Q: What is the target, and where is the site?

A: It is the bifunctional protein PaaZ from Bacillales, possibly just one domain of it. The site combines a strand near the N-terminus, the loops around it, and nearby helix and strand residues. The binder is a nanobody, numbered sequentially along its chain. Every structure and binding effect here is a computer prediction, not a measurement.

Q: Here is the target: MTMYFDDFAIGDEMISPRRTITESDVVQFTGLSGDFNALHIDEEFAKTTPYKTRVAHGLLSVSVVTGLQAMMGHVNDSTLGLLEINWRFKKGVVPGDTIHAKFVVKEMKETSKKDSGVLTRSVYVYNQRGELVSEGVIILLMQKKASSF

And the starting nanobody: EVQLLESGGGLVQPGGSLRLSCAASGRAPLLGRMGWFRQAPGKGREFVATIISYNGRTYYGDSVKGRFTISRDNSKNTAYLQMNSLRAEDTAVYYCAASKSYFDDLVEEDDYAYWGQGTQVTVSS

Predicted complex (target, then binder):
Amino acid sequence: MTMYFDDFAIGDEMISPRRTITESDVVQFTGLSGDFNALHIDEEFAKTTPYKTRVAHGLLSVSVVTGLQAMMGHVNDSTLGLLEINWRFKKGVVPGDTIHAKFVVKEMKETSKKDSGVLTRSVYVYNQRGELVSEGVIILLMQKKASSF
Amino acid sequence: EVQLLESGGGLVQPGGSLRLSCAASGRAPLLGRMGWFRQAPGKGREFVATIISYNGRTYYGDSVKGRFTISRDNSKNTAYLQMNSLRAEDTAVYYCAASKSYFDDLVEEDDYAYWGQGTQVTVSS
Repeated sequence: MTMYFDDFAIGDEMISPRRTITESDVVQFTGLSGDFNALHIDEEFAKTTPYKTRVAHGLLSVSVVTGLQAMMGHVNDSTLGLLEINWRFKKGVVPGDTIHAKFVVKEMKETSKKDSGVLTRSVYVYNQRGELVSEGVIILLMQKKASSF
Repeated sequence: EVQLLESGGGLVQPGGSLRLSCAASGRAPLLGRMGWFRQAPGKGREFVATIISYNGRTYYGDSVKGRFTISRDNSKNTAYLQMNSLRAEDTAVYYCAASKSYFDDLVEEDDYAYWGQGTQVTVSS
């Protein structure tokens, strides 16, 4: 269900679906991004790291989180633009891990013309063991319902 | 918060049909799933059905598969339980339940944070 800027309230929580990160996801993201770091592509090297296997790119997991946001459908038709992503990575995500995200509305600020608003949400990413693997902020420029004609 | 209100319960003969409704209000657009549990006299709450809001996936308890159908109108934040081929053992109080989570494996009572007051369904000749 589409939510416009003025449909949100500070403290609202949104809990996304889960998604398993696969080896195929990592291989495809490697090719797309050009990030061939041995951590992601060389199993013999990766075995020697604390992850004990190849680890997904941090940016792959962030892009998956934006896809989980899209699955919820709240902002798909009301987003005018992505303004900022700020992120901290706490634990590696490896192929076979399943992640989901919790979004919490932290800040809301109307633009000076009052036809749109800036929605700031904190984002917390968890794996299948309940561990926090990353966290950050996603900031969107949002349409107001009155301006949507 | 989220408030759930059931309707559509009543008395029906064996083999009959009944349709339950659950209207969600308040912060209902934040719900990831809605479902139904039931409690027969002297028994614990039993999982009946659930529907996930973003993809429409449905899951059913073994005792109702093939006879009951859950659906949801997202624009009204309302879930429906169509109960066909009703039997005496379907007699129970039916509770609407909801969660913010979209997880497919939420079939336990403890997985749901929001509950309605219940509506009585009695199957008797």

How do they meet?

A: In the binder's CDR1, R27 forms a salt bridge with target D12 and hydrogen-bonds to the backbone of D7, while P29 and L30 cover a methionine-rich patch of M1, M3 and M14. In CDR2, Y54 rests on target P17 and M71. In CDR3, Y102 lies against target I15, S16, P17 and M72, F103 against R18 and H100, and D105 pairs with R18. Each candidate is compared with the template, the best design so far.

Q: If I drop P29R+K100T from the panel, do I miss a better binder?

A: Yes, keep it; it is predicted to bind better. In CDR1, proline lay on target M1 and M3. Arginine retains M3 and the backbone hydrogen bond to H74, and adds a salt bridge with D7, though it approaches the like-charged K145. In CDR3, lysine only grazed target E13 and I15, whereas T100 and binder Y102 now bond backbone to backbone with I15. Y102 also hydrogen-bonds to target H74, and binder S101 takes over its packing on I15. Either mutation could be responsible, and both enter the template.

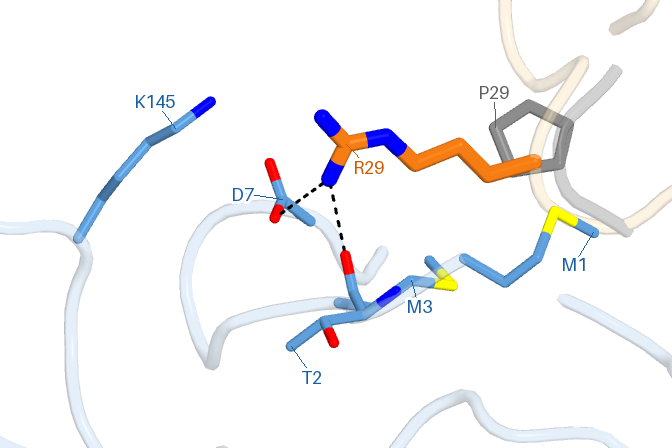
P29R beside target M1, T2, M3, D7 and K145, with the old side chain gray, the new one orange and target residues blue. The close-ups each come from a single predicted structure, whose polar contacts are dashed; the description keeps to bonds found in a majority of the models.

Q: Hypothetically, would Y102F make binding worse or better?

A: Neither, by the prediction. Removing the hydroxyl costs the hydrogen bond to target H74, but the ring still lies on P17, M72 and H74, now touches S16, and the backbone bond to I15 survives. The hydroxyl appears dispensable. The template keeps tyrosine.

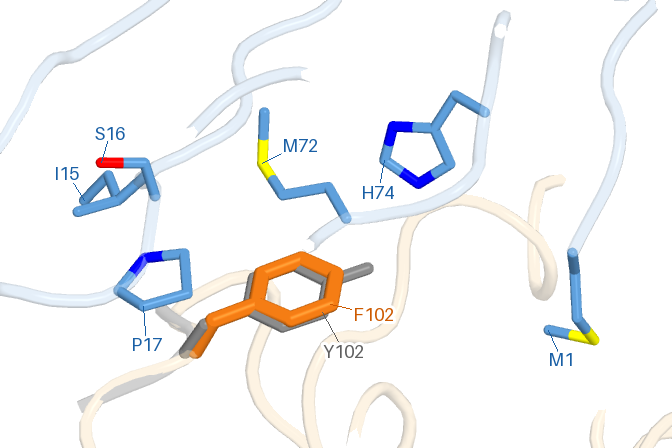
Y102F with target M1, I15, S16, P17, M72 and H74.

Q: Should Y54M+F103E be considered a gain-of-binding variant?

A: No, it is predicted to lose binding heavily, and no reliable complex emerges. Binder Y54 covered target P17 and M71, and F103 sat among I15, R18 and H100. Glutamate might seem a partner for R18, but it also brings charge against the nonpolar I15, while methionine lacks tyrosine's flat face. Either could hurt.

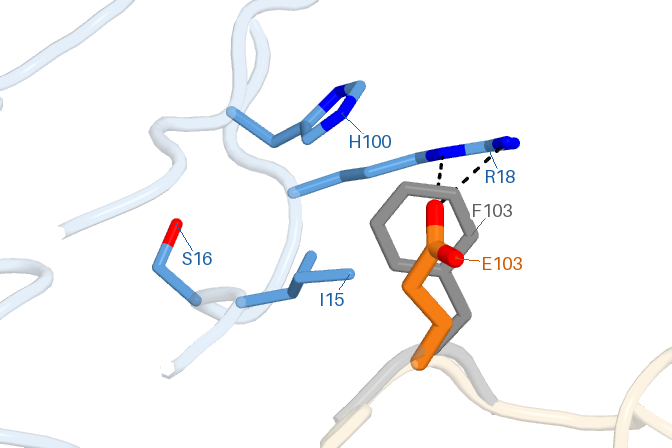
F103E with target I15, S16, R18 and H100.

Q: Tell me whether L30F+S53N+F103S binds better or worse than the template.

A: Far worse in the prediction, with no dependable placement on the target. Binder L30 nestled among target M3, D12 and M14, where a phenyl ring may be too bulky. Serine at 103 would leave much of I15, R18 and H100 uncovered. S53 in CDR2 had no lasting contact. The blame cannot be divided.

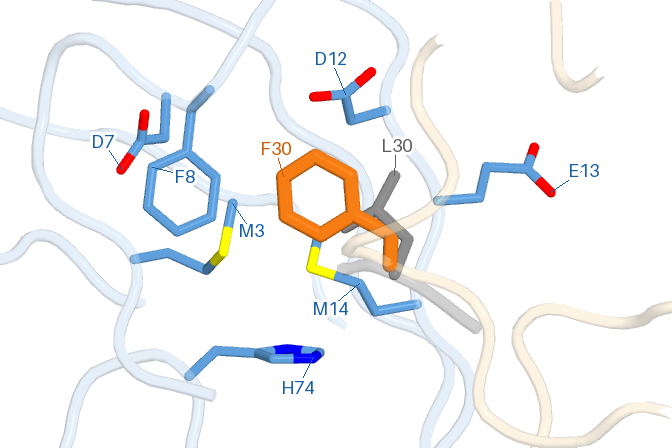
L30F with target M3, D7, F8, D12, E13, M14 and H74.

Q: What's the verdict on Y54F+D104S+D105R?

A: Strongly unfavourable for predicted binding, and the pose is unresolved. Phenylalanine keeps the ring that met target P17 and M71, and binder D104 made no consistent contact. D105R, however, replaces the salt-bridge partner of target R18 with another positive charge. Repulsion is plausible, though untested on its own.

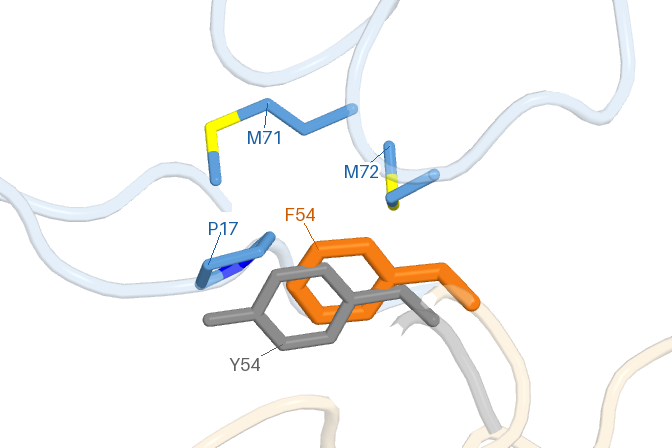
Y54F with target P17, M71 and M72.

Q: Would ordering Y102V+F103T give me a better binder than I have now?

A: No, expect a much worse one; the model cannot place it with confidence. These neighbouring CDR3 rings spanned the target from M72 and H74 across P17 to R18 and H100. Two short side chains probably cannot cover that surface.

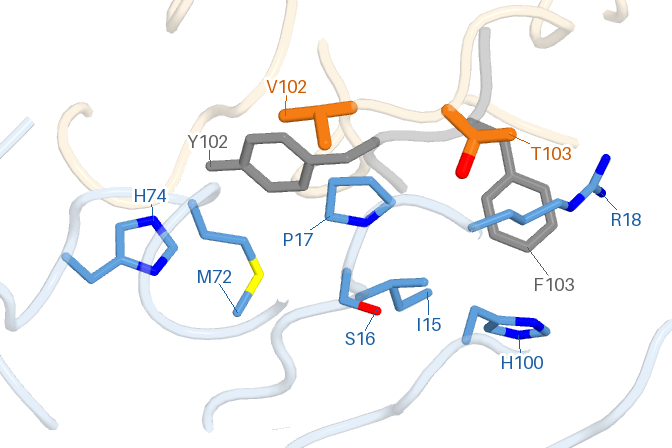
Y102V+F103T with target I15, S16, P17, R18, M72, H74 and H100.

Q: Would leaving out Y54L+F103Y mean missing a better binder?

A: No, drop it; predicted binding falls sharply, without a trustworthy pose. Leucine removes the ring over target P17 and M71, and tyrosine adds a hydroxyl to the side chain lying against I15, R18 and H100. Both look mild, and the old contacts do not reveal which matters.

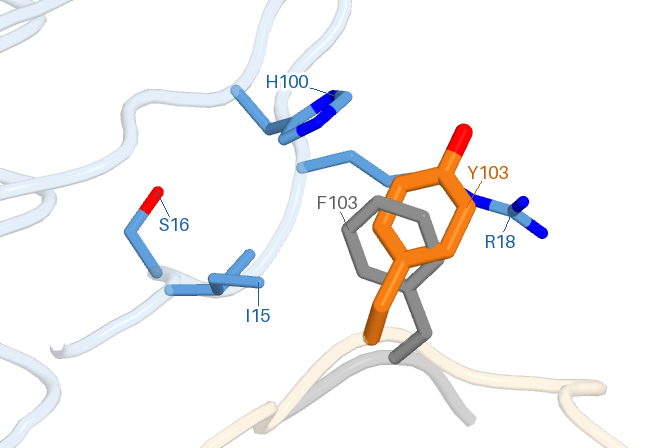
F103Y with target I15, S16, R18 and H100.

Q: Would F103I make the nanobody worse or better at binding?

A: Better, as computed. Isoleucine touches the same target residues as phenylalanine: I15, R18 and H100. Elsewhere, binder T100 gains a hydrogen bond to the backbone of target E13, Y102 regains packing on I15, and R27 reaches A9. A compact, branched hydrophobe may let CDR3 settle closer to the strand. This mutation stands alone, so it earns the credit, and it joins the template.

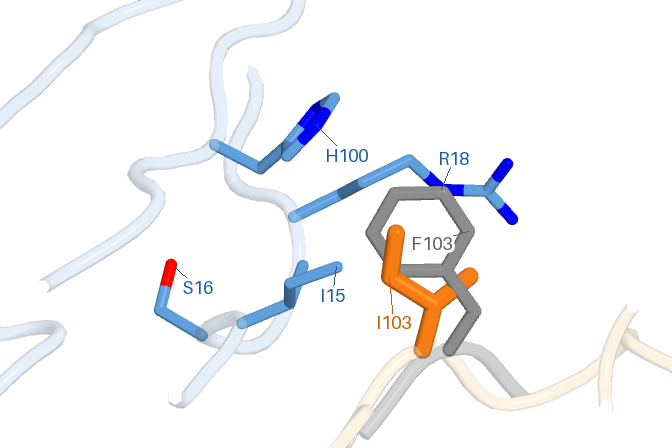
F103I with target I15, S16, R18 and H100.

Q: Does R27W+Y102L count as a gain of binding?

A: No, the model indicates a large loss and finds no convincing arrangement. Binder R27 paired with target D12, bonded to the D7 backbone and lay along F8 and A9. Tryptophan cannot supply that charge. Leucine at 102 also gives up the ring spanning target P17, M72 and H74, so two contact regions change together.

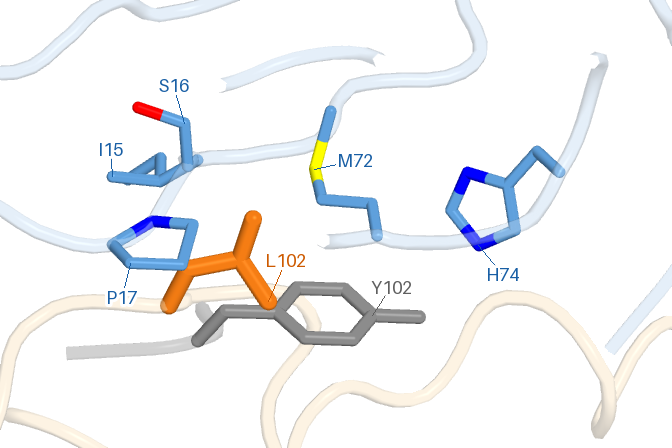
Y102L, laid onto the earlier design's pose, with target I15, S16, P17, M72 and H74.

Q: Does R27Y+S101G+I103L leave binding better or worse than the template's?

A: Much worse by prediction, with the binding mode uncertain. Tyrosine cannot form the salt bridge with target D12. Glycine removes the side chain that touched target I15 and may loosen CDR3. Leucine stays hydrophobic but branches differently against I15, R18 and H100, and its own effect is unknown.

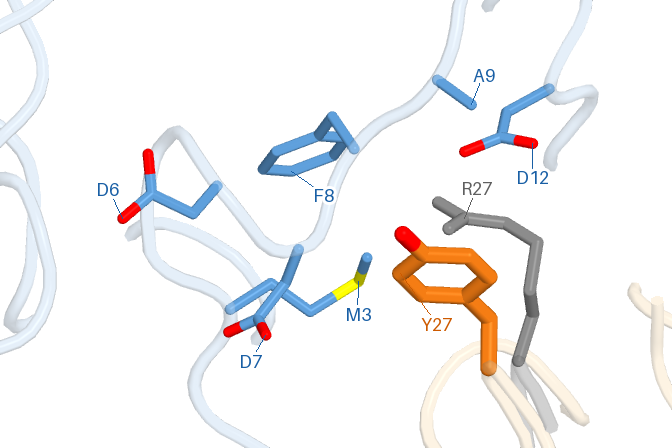
R27Y, laid onto the earlier design's pose, with target M3, D6, D7, F8, A9 and D12.

Q: And the verdict on Y102Q+I103A?

A: Unfavourable, with weaker predicted binding. Glutamine keeps the backbone bond to target I15 and touches P17, but loses the packing on I15, S16, M72 and H74 and the hydrogen bond to H74. Alanine leaves I15, R18 and H100 and merely brushes S16. Binder R27 loses target A9, and R29 and T100 lose their bonds to H74 and E13, although binder N74 picks up target M1. Backbone pairing apparently cannot make up for the missing side-chain bulk.

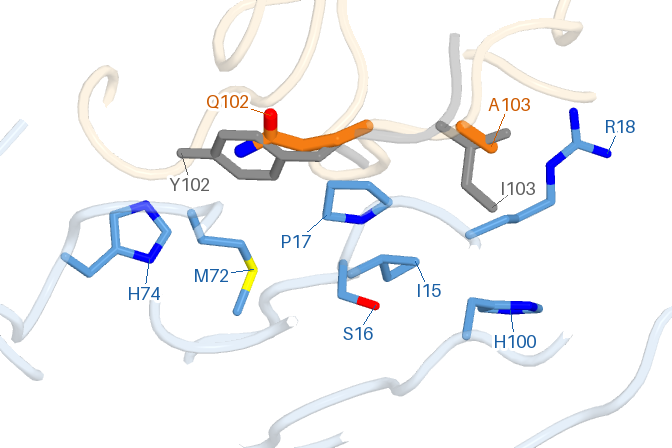
Y102Q+I103A with target I15, S16, P17, R18, M72, H74 and H100.

Q: Would I get a better binder by ordering T100I+S101R+D105P?

A: No, a far worse one is predicted, and it has no settled pose. Isoleucine lacks the hydroxyl that probably linked T100 to the target E13 backbone. Arginine puts a long, charged chain where serine fitted against I15. Proline ends the pairing with R18 and constrains the loop. Any of these might disturb CDR3.

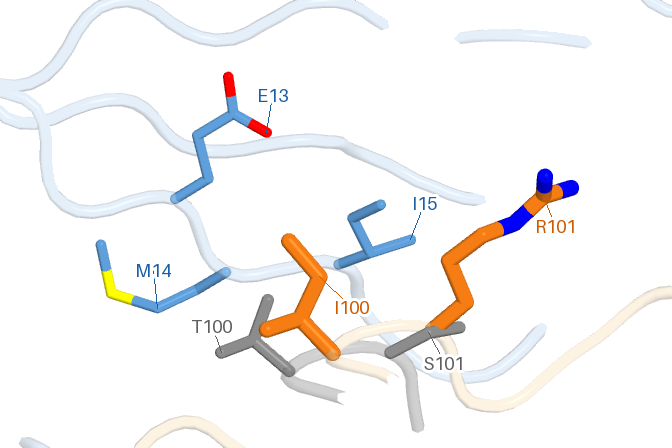
T100I+S101R with target E13, M14 and I15.

Q: Suppose I cut R27P+L31Y from the panel. Do I lose a better binder?

A: No, cut it; computed binding declines steeply, leaving no credible complex. Proline offers neither arginine's charge for target D12 nor its hydrogen bond to D7, and could reshape CDR1. Binder L31 had no stable target contact, though tyrosine there might alter the loop too.

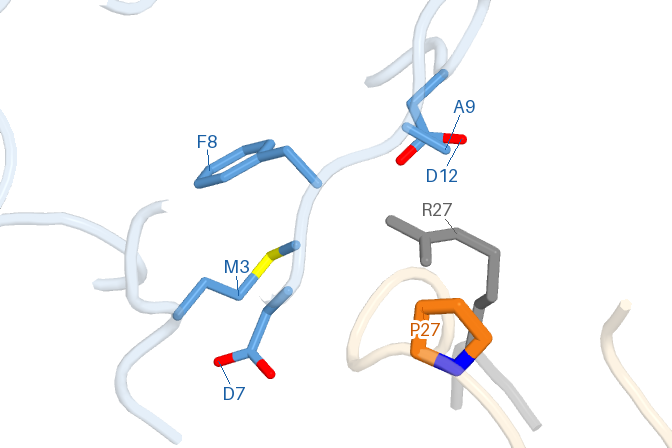
R27P with target M3, D7, F8, A9 and D12.

Q: Would R57N+Y102F make binding worse or better?

A: Better, according to the model. Position 57 in CDR2 has no persistent target contact with either residue. F102 keeps the backbone bond to target I15 and all of tyrosine's packing, losing only the hydrogen bond to H74. The contacts do not explain the gain. Y102F alone was neutral earlier, which hints at R57N, but that template lacked I103. Both mutations are carried forward.

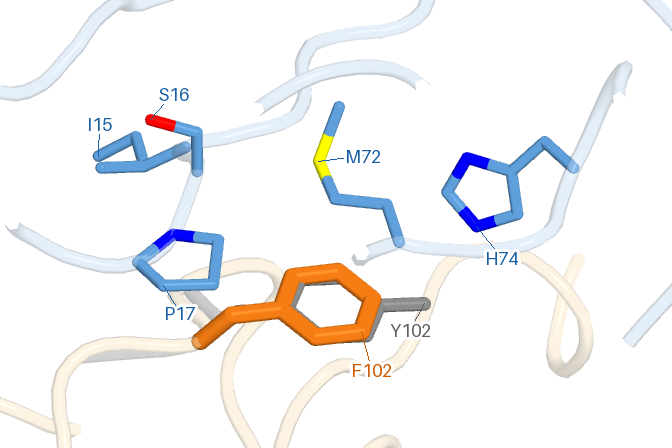
Y102F with target I15, S16, P17, M72 and H74.

Q: Is R33L+I52V+D105G a gain-of-binding variant?

A: Yes, it is predicted to gain binding. Binder positions 33 in CDR1 and 52 in CDR2 make no regular target contact before or after, and glycine at 105 gives up the salt bridge with target R18. That bridge is evidently not essential here. Changed loop shape or flexibility might explain the gain, but the contacts do not. All three enter the template.

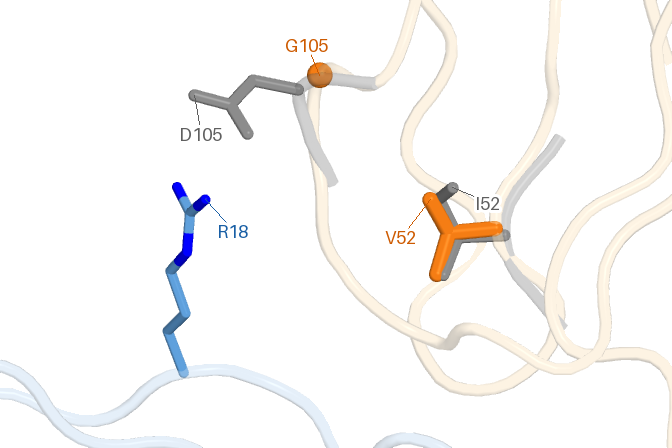
D105G and I52V, with target R18.

Q: Which design comes out best overall?

A: That last candidate, which combines P29R+R33L+I52V+R57N+K100T+Y102F+F103I+D105G. It is predicted to bind far better than the start, with a confidently modelled interface.

Its sequence is: EVQLLESGGGLVQPGGSLRLSCAASGRARLLGLMGWFRQAPGKGREFVATIVSYNGNTYYGDSVKGRFTISRDNSKNTAYLQMNSLRAEDTAVYYCAASTSFIDGLVEEDDYAYWGQGTQVTVSS

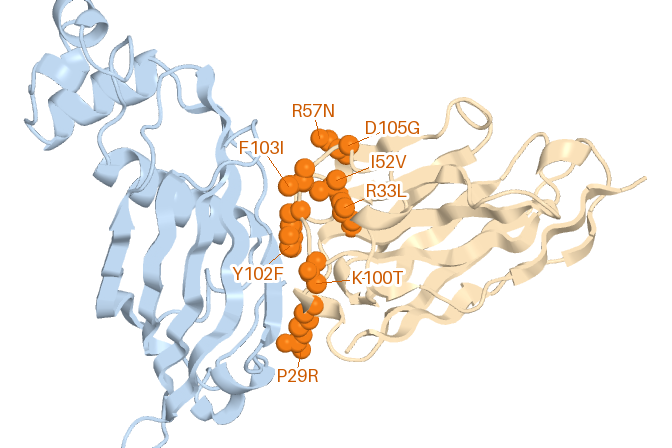
The whole final complex, with the target pale blue, the binder pale orange and side chains that differ from the start as orange spheres.

Q: What does this target want from a binder?

A: The predictions favour arginines at binder 27 and 29, facing target D12 and D7, with L30 on M3 and M14 and Y54 on P17 and M71. In CDR3 they favour backbone pairing with target I15, small side chains like T100 and S101, an aromatic ring at 102 over P17, M72 and H74, and a compact hydrophobe, isoleucine, at 103 against I15, R18 and H100. Neither the hydroxyl at 102 nor the acid at 105 appears necessary.

They argue against replacing R27, L30 or Y54, removing the ring at 102, putting small or polar residues at 103, or placing a positive charge at 105 near target R18. Those warnings all come from combined mutations, so each is less certain for any single position.